# Minibinder mutations against a metagenomic restriction endonuclease

Target, a restriction endonuclease from metagenomes (possibly a single domain of it): MTRSADYTPLKLTGEEYRKILKYCARVFPREWVEKWTPRDEDGKPRFGREINFGKKLGPNTIGVLGECALGKEEGTPVQKTLEDRPEHESDAGWDIVIGGLKYDIKTHESIRRPLTKYRCNISRALFNKKKDNDGYIWIFMVLYPGMIPPYGWHAVGWMMKDEFFEKALFHKKGDKSITGNKFEYFAPMYDISIKQIHPYKDIPR

Starting binder, 79 residues: MTEEEKKLNDLNIELIKENIEKVKEVGKQISETKDKKELLKLGRKLITLQATAYNAANSSSPELVKIYEELGDEVFESL

Predicted complex (target, then binder):
Amino acid sequence: MTRSADYTPLKLTGEEYRKILKYCARVFPREWVEKWTPRDEDGKPRFGREINFGKKLGPNTIGVLGECALGKEEGTPVQKTLEDRPEHESDAGWDIVIGGLKYDIKTHESIRRPLTKYRCNISRALFNKKKDNDGYIWIFMVLYPGMIPPYGWHAVGWMMKDEFFEKALFHKKGDKSITGNKFEYFAPMYDISIKQIHPYKDIPR
Amino acid sequence: MTEEEKKLNDLNIELIKENIEKVKEVGKQISETKDKKELLKLGRKLITLQATAYNAANSSSPELVKIYEELGDEVFESL
């Protein structure tokens, strides 16, 4: 029987959400903007040049949203989380410290509240970077039409790095979903079900 | 303000206006679409459009930055 995951709801206000988006737009490199250019009736650039829009901006903004949502749940105001972020890229490899342990936060997008069968993943490329984190925390950002903002964040669980890679299934690029049907893995990847990770409420403090 | 800076500011204003209309359209599509795969793409697109509105302000004067932020905030408030 498929069950709703045991998750901790995380809350961002509309003002906090906007503040995070403004921050991301200021600090992320302009070259991350994916090309999108308004066109006239003849297919030519309407303003005379190609214009980039957020190819990487969106996914990285989603990551900061999750980081801020979790930080807030752990007692750090969103403004402080943003102020404490390094202005330059850092190879430290963790986003939050809880109970003396360093966690990397992974935020997944969803259109429904997470079920225990939903997958939590870490790419092989990220694993191979040998980052200085002790474990992972997974957040699901769920689209809720009609809410303001129209998203909810759910901390679904955690796992120590060594335990995750011992228990996770490895998939090669092109392998089909283990639930069978509709997507292929776009890169070599480890994943595990929410049922198999530790509930966020049980995180060691 | 130089002629080049004015052209860039005018361009950014037009992009914000178009992003506002696209955010409204995506919000409507999210409320009307039942295909789960399409909903996930629309959600990603919504965040990208909102962030892109604020990103345009990074290339503008402080006064225009405030105008762009207010326009982006108006779009968010209308969802």

The target site included helical stretches (Y17 to R26 and F53 to L65), strand residues (E109, S110, M141, L143 and Y151) and loop residues such as V33, W36, P38, F47 and I111. All structures and binding outcomes here were computed, not measured.

The starting binder could not be placed reliably on the target. It served as the initial running best, and each variant was built on, and compared with, the running best at the time. Mutations always refer to the binder.

## K36→L

K36→L, in helix 2, ranked lower than the start and was dropped. Neither design had a dependable binding mode, so contacts could not explain the difference.

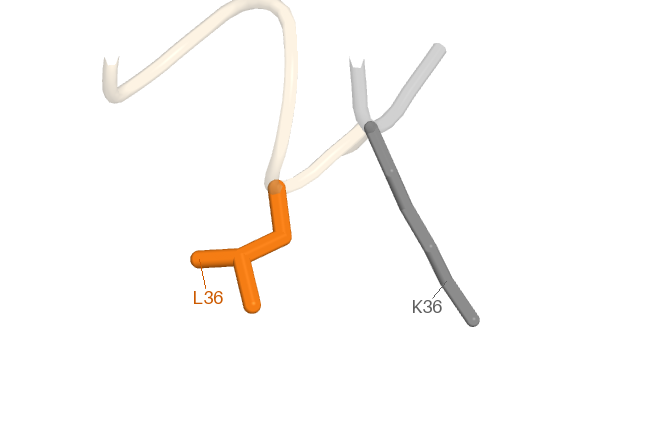
K36→L with the old binder overlaid on the new pose, the old side chain gray and the new orange; target residues, otherwise blue, are too distant to appear. Here and below, any dashes link polar atoms that lie close in one sampled model; the description keeps to bonds found in a majority of the models.

## K37→L

The same change at the neighboring lysine was predicted to be deleterious. The binder's placement stayed uncertain, and K37 was retained.

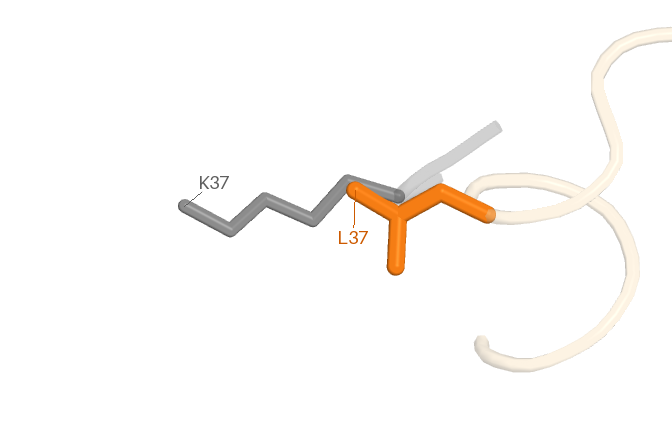
K37→L with the old binder overlaid on the new pose and no target residue nearby.

## L11→F

L11→F, in helix 1, was predicted to be neutral. The new ring lay against target P38 and F47, but this nonpolar contact brought no advantage, and the mutation was not kept.

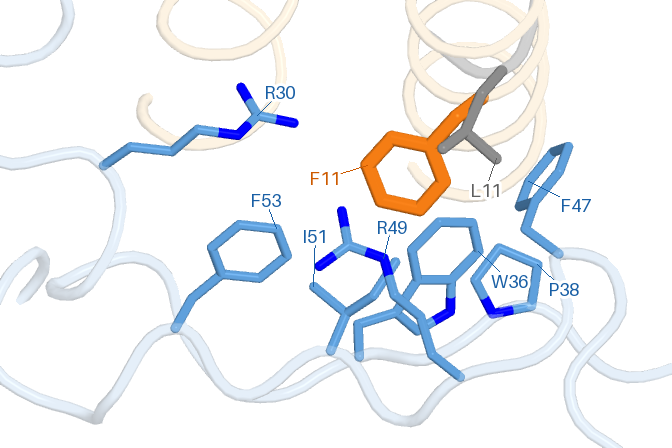
L11→F with target residues including W36, P38 and F47.

## N58→W

A tryptophan at position 58 of helix 2 left the ranking about level. The large aromatic side chain did not settle the binder into a reliable position and was discarded.

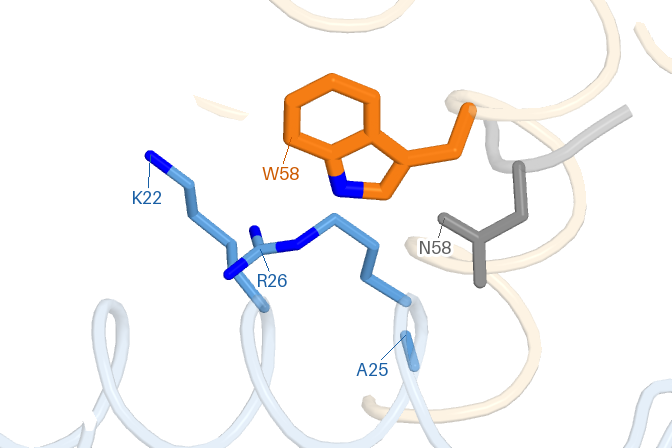
N58→W with target K22, A25 and R26.

## L8→D/E18→F/K36→D

This combination, in helices 1 and 2, was inferior by the score. With the complex still poorly defined, the loss could not be traced to any one mutation, and the start remained the running best.

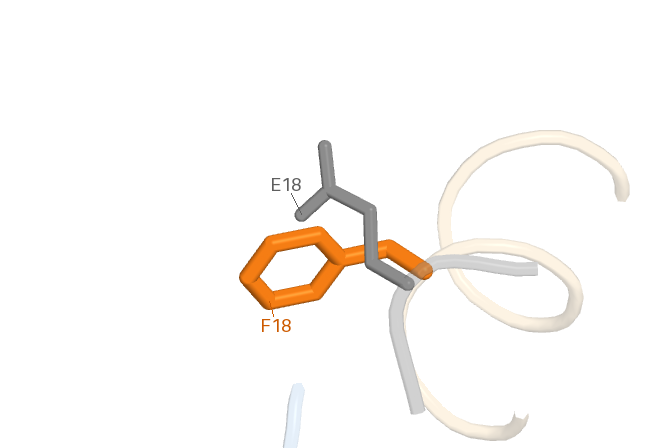
E18→F with the old binder overlaid on the new pose and no target residue in range.

## A51→V

A51→V, in helix 2, was predicted to boost binding and became the running best. The binder now had a well-defined position, with the valine nestled among target L21, C24, A25, L57 and T61. Its extra methyl groups probably filled a largely hydrophobic pocket that alanine left partly empty.

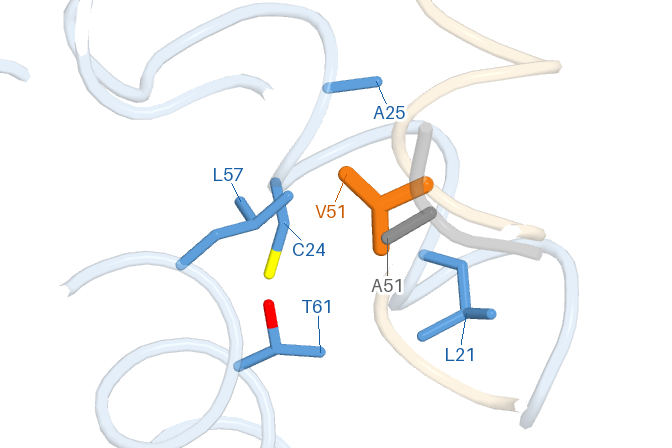
A51→V among target L21, C24, A25, L57 and T61.

## G43→R/E69→W

This pair brought a large predicted loss and was rejected. G43 in helix 2 had made a backbone hydrogen bond to target Y151, and E69 in helix 3 a salt bridge with target K22; afterwards the binder could not be placed reliably. Arginine may have crowded a close approach, and tryptophan could not pair with a charge, but the two effects were not separated.

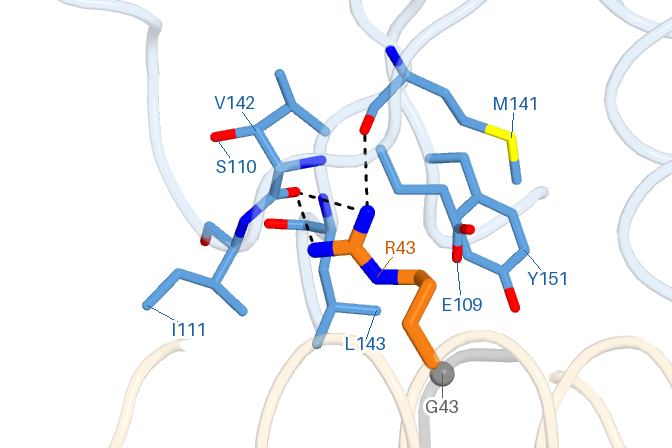
G43→R with target residues including E109, M141, L143 and Y151.

## N19→S/T52→I/S59→N

These mutations ranked higher and were carried forward together. In helix 2, position 52 shifted from target V33 and W36 to target F53, a plausible partner for the more hydrophobic isoleucine. In helix 1, S19 gave up the asparagine's contact with target W36, while position 59 had no lasting contact either way. Binder L15 and T48 also lost contacts, so the source of the gain was unclear.

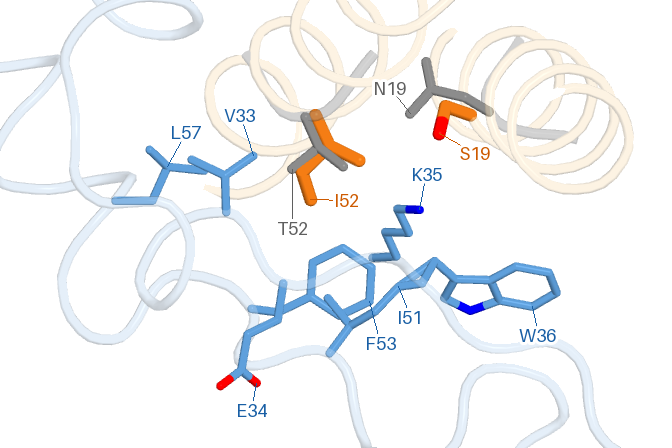
T52→I and N19→S with target residues including V33, W36 and F53.

## N55→F

N55→F, in helix 2, made little predicted difference and was not adopted. The asparagine had hydrogen-bonded to the backbone of target A25 and touched target V33; the phenylalanine lay against target R30 and V33. New contacts, including a salt bridge from binder D73 to target K22, may have offset the lost hydrogen bond and the lost contact of binder I52 with target F53.

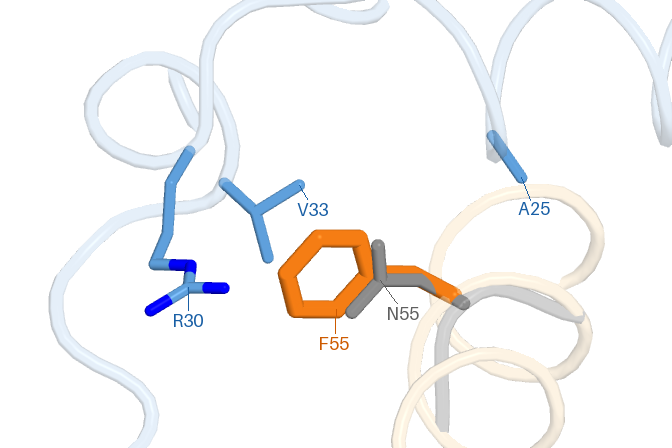
N55→F with target A25, R30 and V33.

## K36→I/R44→Q/I52→T

This helix 2 variant was far inferior by the score and was dropped. K36 had rested on target I111, R44 had touched target P59 and formed a salt bridge with target E109, and I52 had met target F53. No dependable binding mode remained. Neutralizing R44 was a plausible cause, though it was not tested alone.

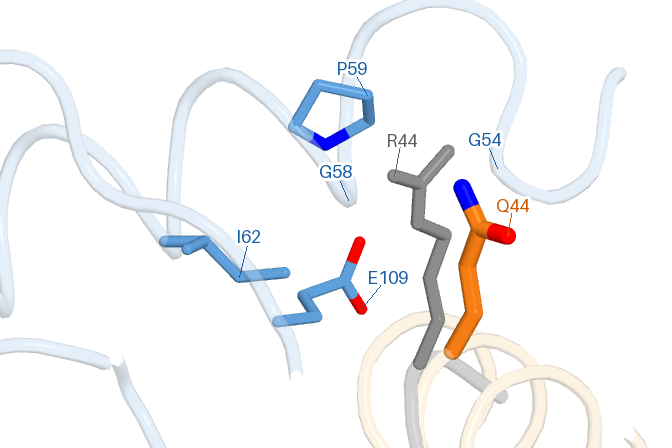
R44→Q overlaid on the earlier design's pose, with target residues including P59, I62 and E109.

## V51→F

V51→F was predicted to diminish binding sharply. The valine had sat against target L21, A25 and L57, whereas with phenylalanine the binder's placement became uncertain. The ring was probably too bulky for the pocket, and valine stayed.

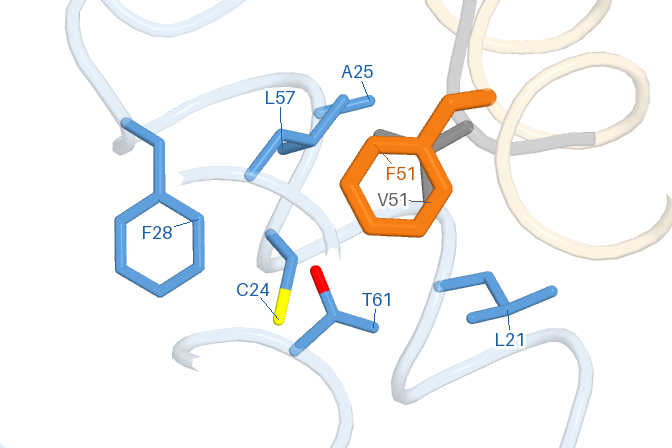
V51→F with target residues including L21, A25, F28 and L57.

## K28→E/L64→D

A predicted gain made this variant the running best. Neither position, in helices 1 and 3 respectively, held a lasting target contact before or after. Elsewhere, binder Q50 reached target Y17, and binder D73 met target R18 and paired with target K22, while binder F76 left target Y17 and I148. The added negative charge may have suited this basic patch, but any such effect was indirect.

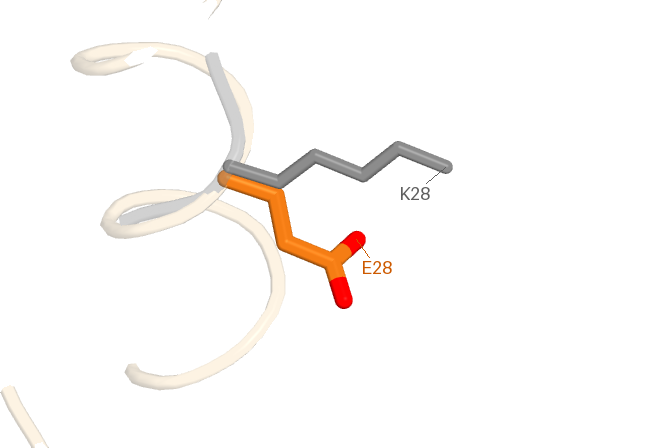
K28→E, with no target residue close enough to show.

## V51→A

Restoring alanine ranked far lower, so valine was again retained. Where valine had touched target L21, C24, A25 and L57, alanine reached only L57. This isolated reversal supported the inference that the pocket needed filling.

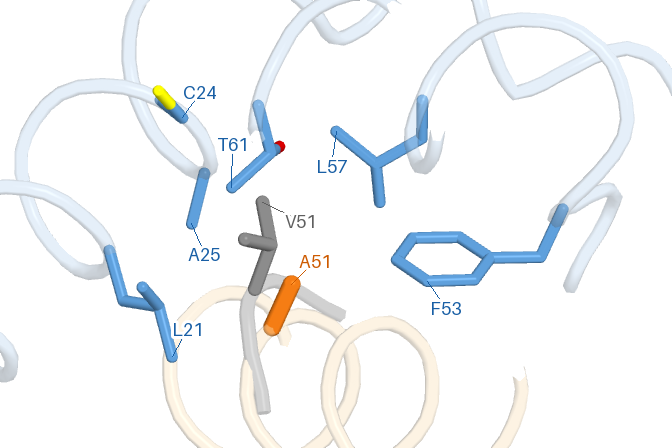
V51→A with target residues including L21, C24, A25 and L57.

## L11→E/I52→F/L71→I

These changes were predicted to be beneficial and entered the running best. Position 52 moved from target F53 to target V33, where the aromatic ring may have covered more nonpolar surface. E11 only grazed target F47, which the leucine had leaned on, and position 71 in helix 3 stayed out of steady contact. Binder R44 also gained contact with target E109, and binder K22 lost target W36. No single mutation could be credited.

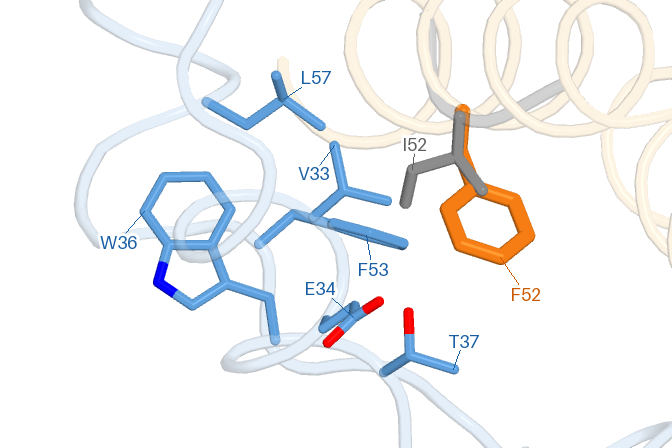
I52→F with target residues including V33, W36 and F53.

## V51→Q/Y54→Q

The double glutamine variant was predicted to be strongly deleterious and was discarded. V51 had occupied its pocket, and Y54, one helical turn along, had lain across target L21 and K22; the variant had no reliable placement. Polar amides probably suited this mostly nonpolar surface poorly, although their separate contributions were unknown.

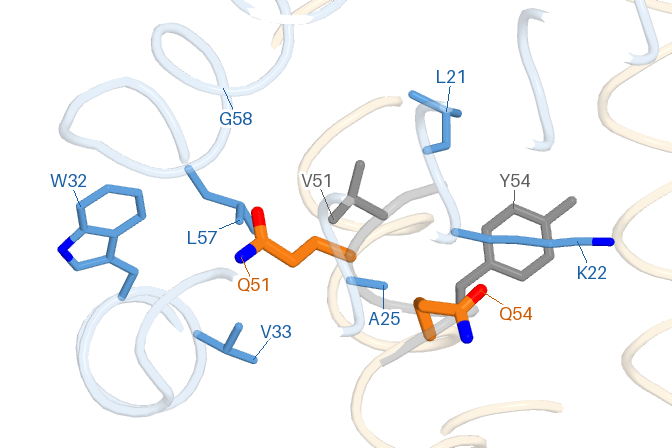
V51→Q/Y54→Q overlaid on the earlier design's pose, with target residues including L21, K22, A25 and L57.

## L15→A/K36→G/D73→V

This variant ranked much lower and was not kept. Shortening L15 in helix 1 and K36 in helix 2 left only glancing contacts with target F47 and I111, respectively. V73 in helix 3 still touched target R18 but lost the aspartate's salt bridges to target R18 and K22. Any of these could have contributed, as could glycine destabilizing the helix, and a new salt bridge from binder E69 to target K22 did not compensate.

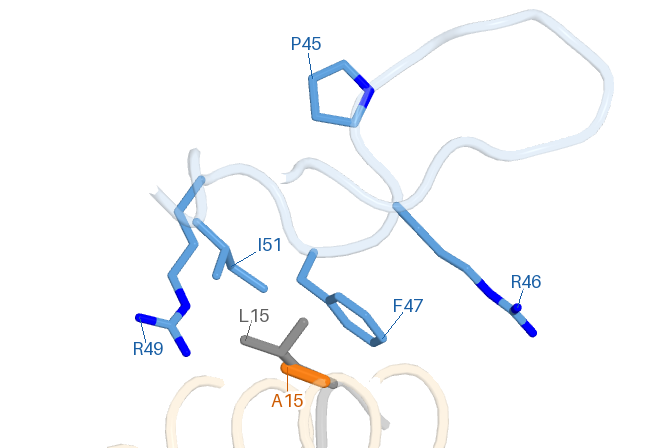
L15→A with target residues including P45, F47 and R49.

## V65→K

V65→K, in helix 3, was superior by the score and became the running best. Neither side chain made steady contact with the target, so the contacts did not explain the gain.

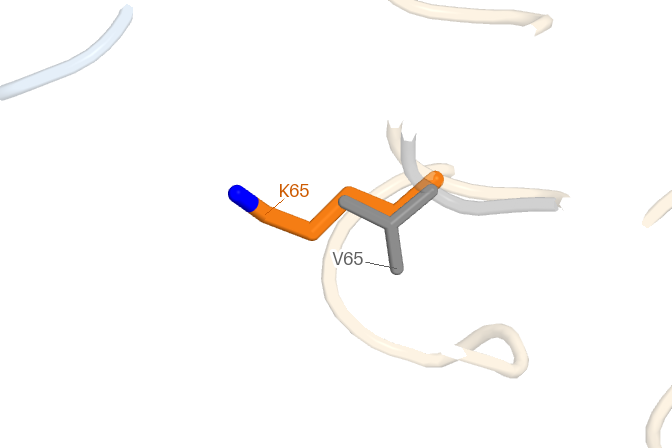
V65→K, with no target residue within drawing range.

## The resulting design

The best design overall carried L11→E/N19→S/K28→E/A51→V/T52→F/S59→N/L64→D/V65→K/L71→I. It ranked far higher than the start and had a confidently predicted interface.

Final binder: MTEEEKKLNDENIELIKESIEKVKEVGEQISETKDKKELLKLGRKLITLQVFAYNAANNSSPEDKKIYEEIGDEVFESL

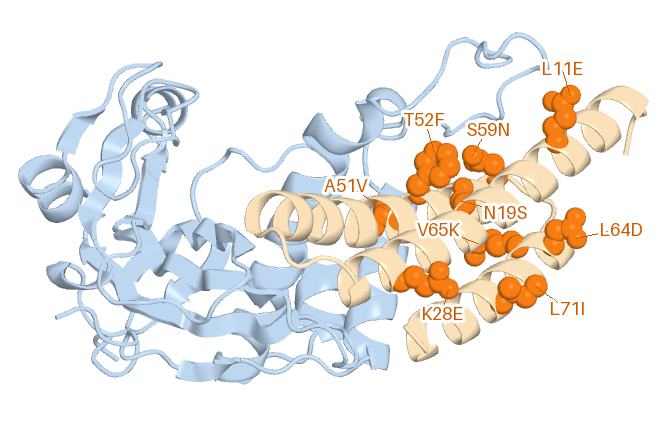
The final complex, with the target pale blue, the binder pale orange and side chains that differ from the start as orange spheres.

## What the predictions favored

Binder helix 2 carried most of the interface. The clearest preference was for a medium-sized hydrophobic side chain at position 51, in the pocket of target L21, C24, A25, L57 and T61. Valine was favored over both the smaller alanine and the larger phenylalanine.

Nonpolar and aromatic side chains surrounded it in the final model: binder F52 on target V33 and W36, binder Y54 on target L21 and K22, and binder I47 on target T61, I62, M141 and Y151. Binder L39, L40 and L46 extended this surface toward the target strands, though they and I47 were never varied.

Polar contacts completed the interface. Binder Q50 hydrogen-bonded to target Y17, and binder N55 to the backbone of target A25, although phenylalanine was tolerated at 55. The predictions were consistent with keeping glycine at 43 beside target Y151, a positive side chain at 44 for target E109, and a negative one at 73 for target R18 and K22; these were only changed in combinations.

The predictions argued against shrinking or overfilling position 51, making 51 and 54 polar together, or removing the salt bridges. Every variant that replaced binder K36 also ranked lower, despite its closeness to the like charge of target R112. Adding aromatic bulk at 11, 55 or 58 gave no predicted benefit.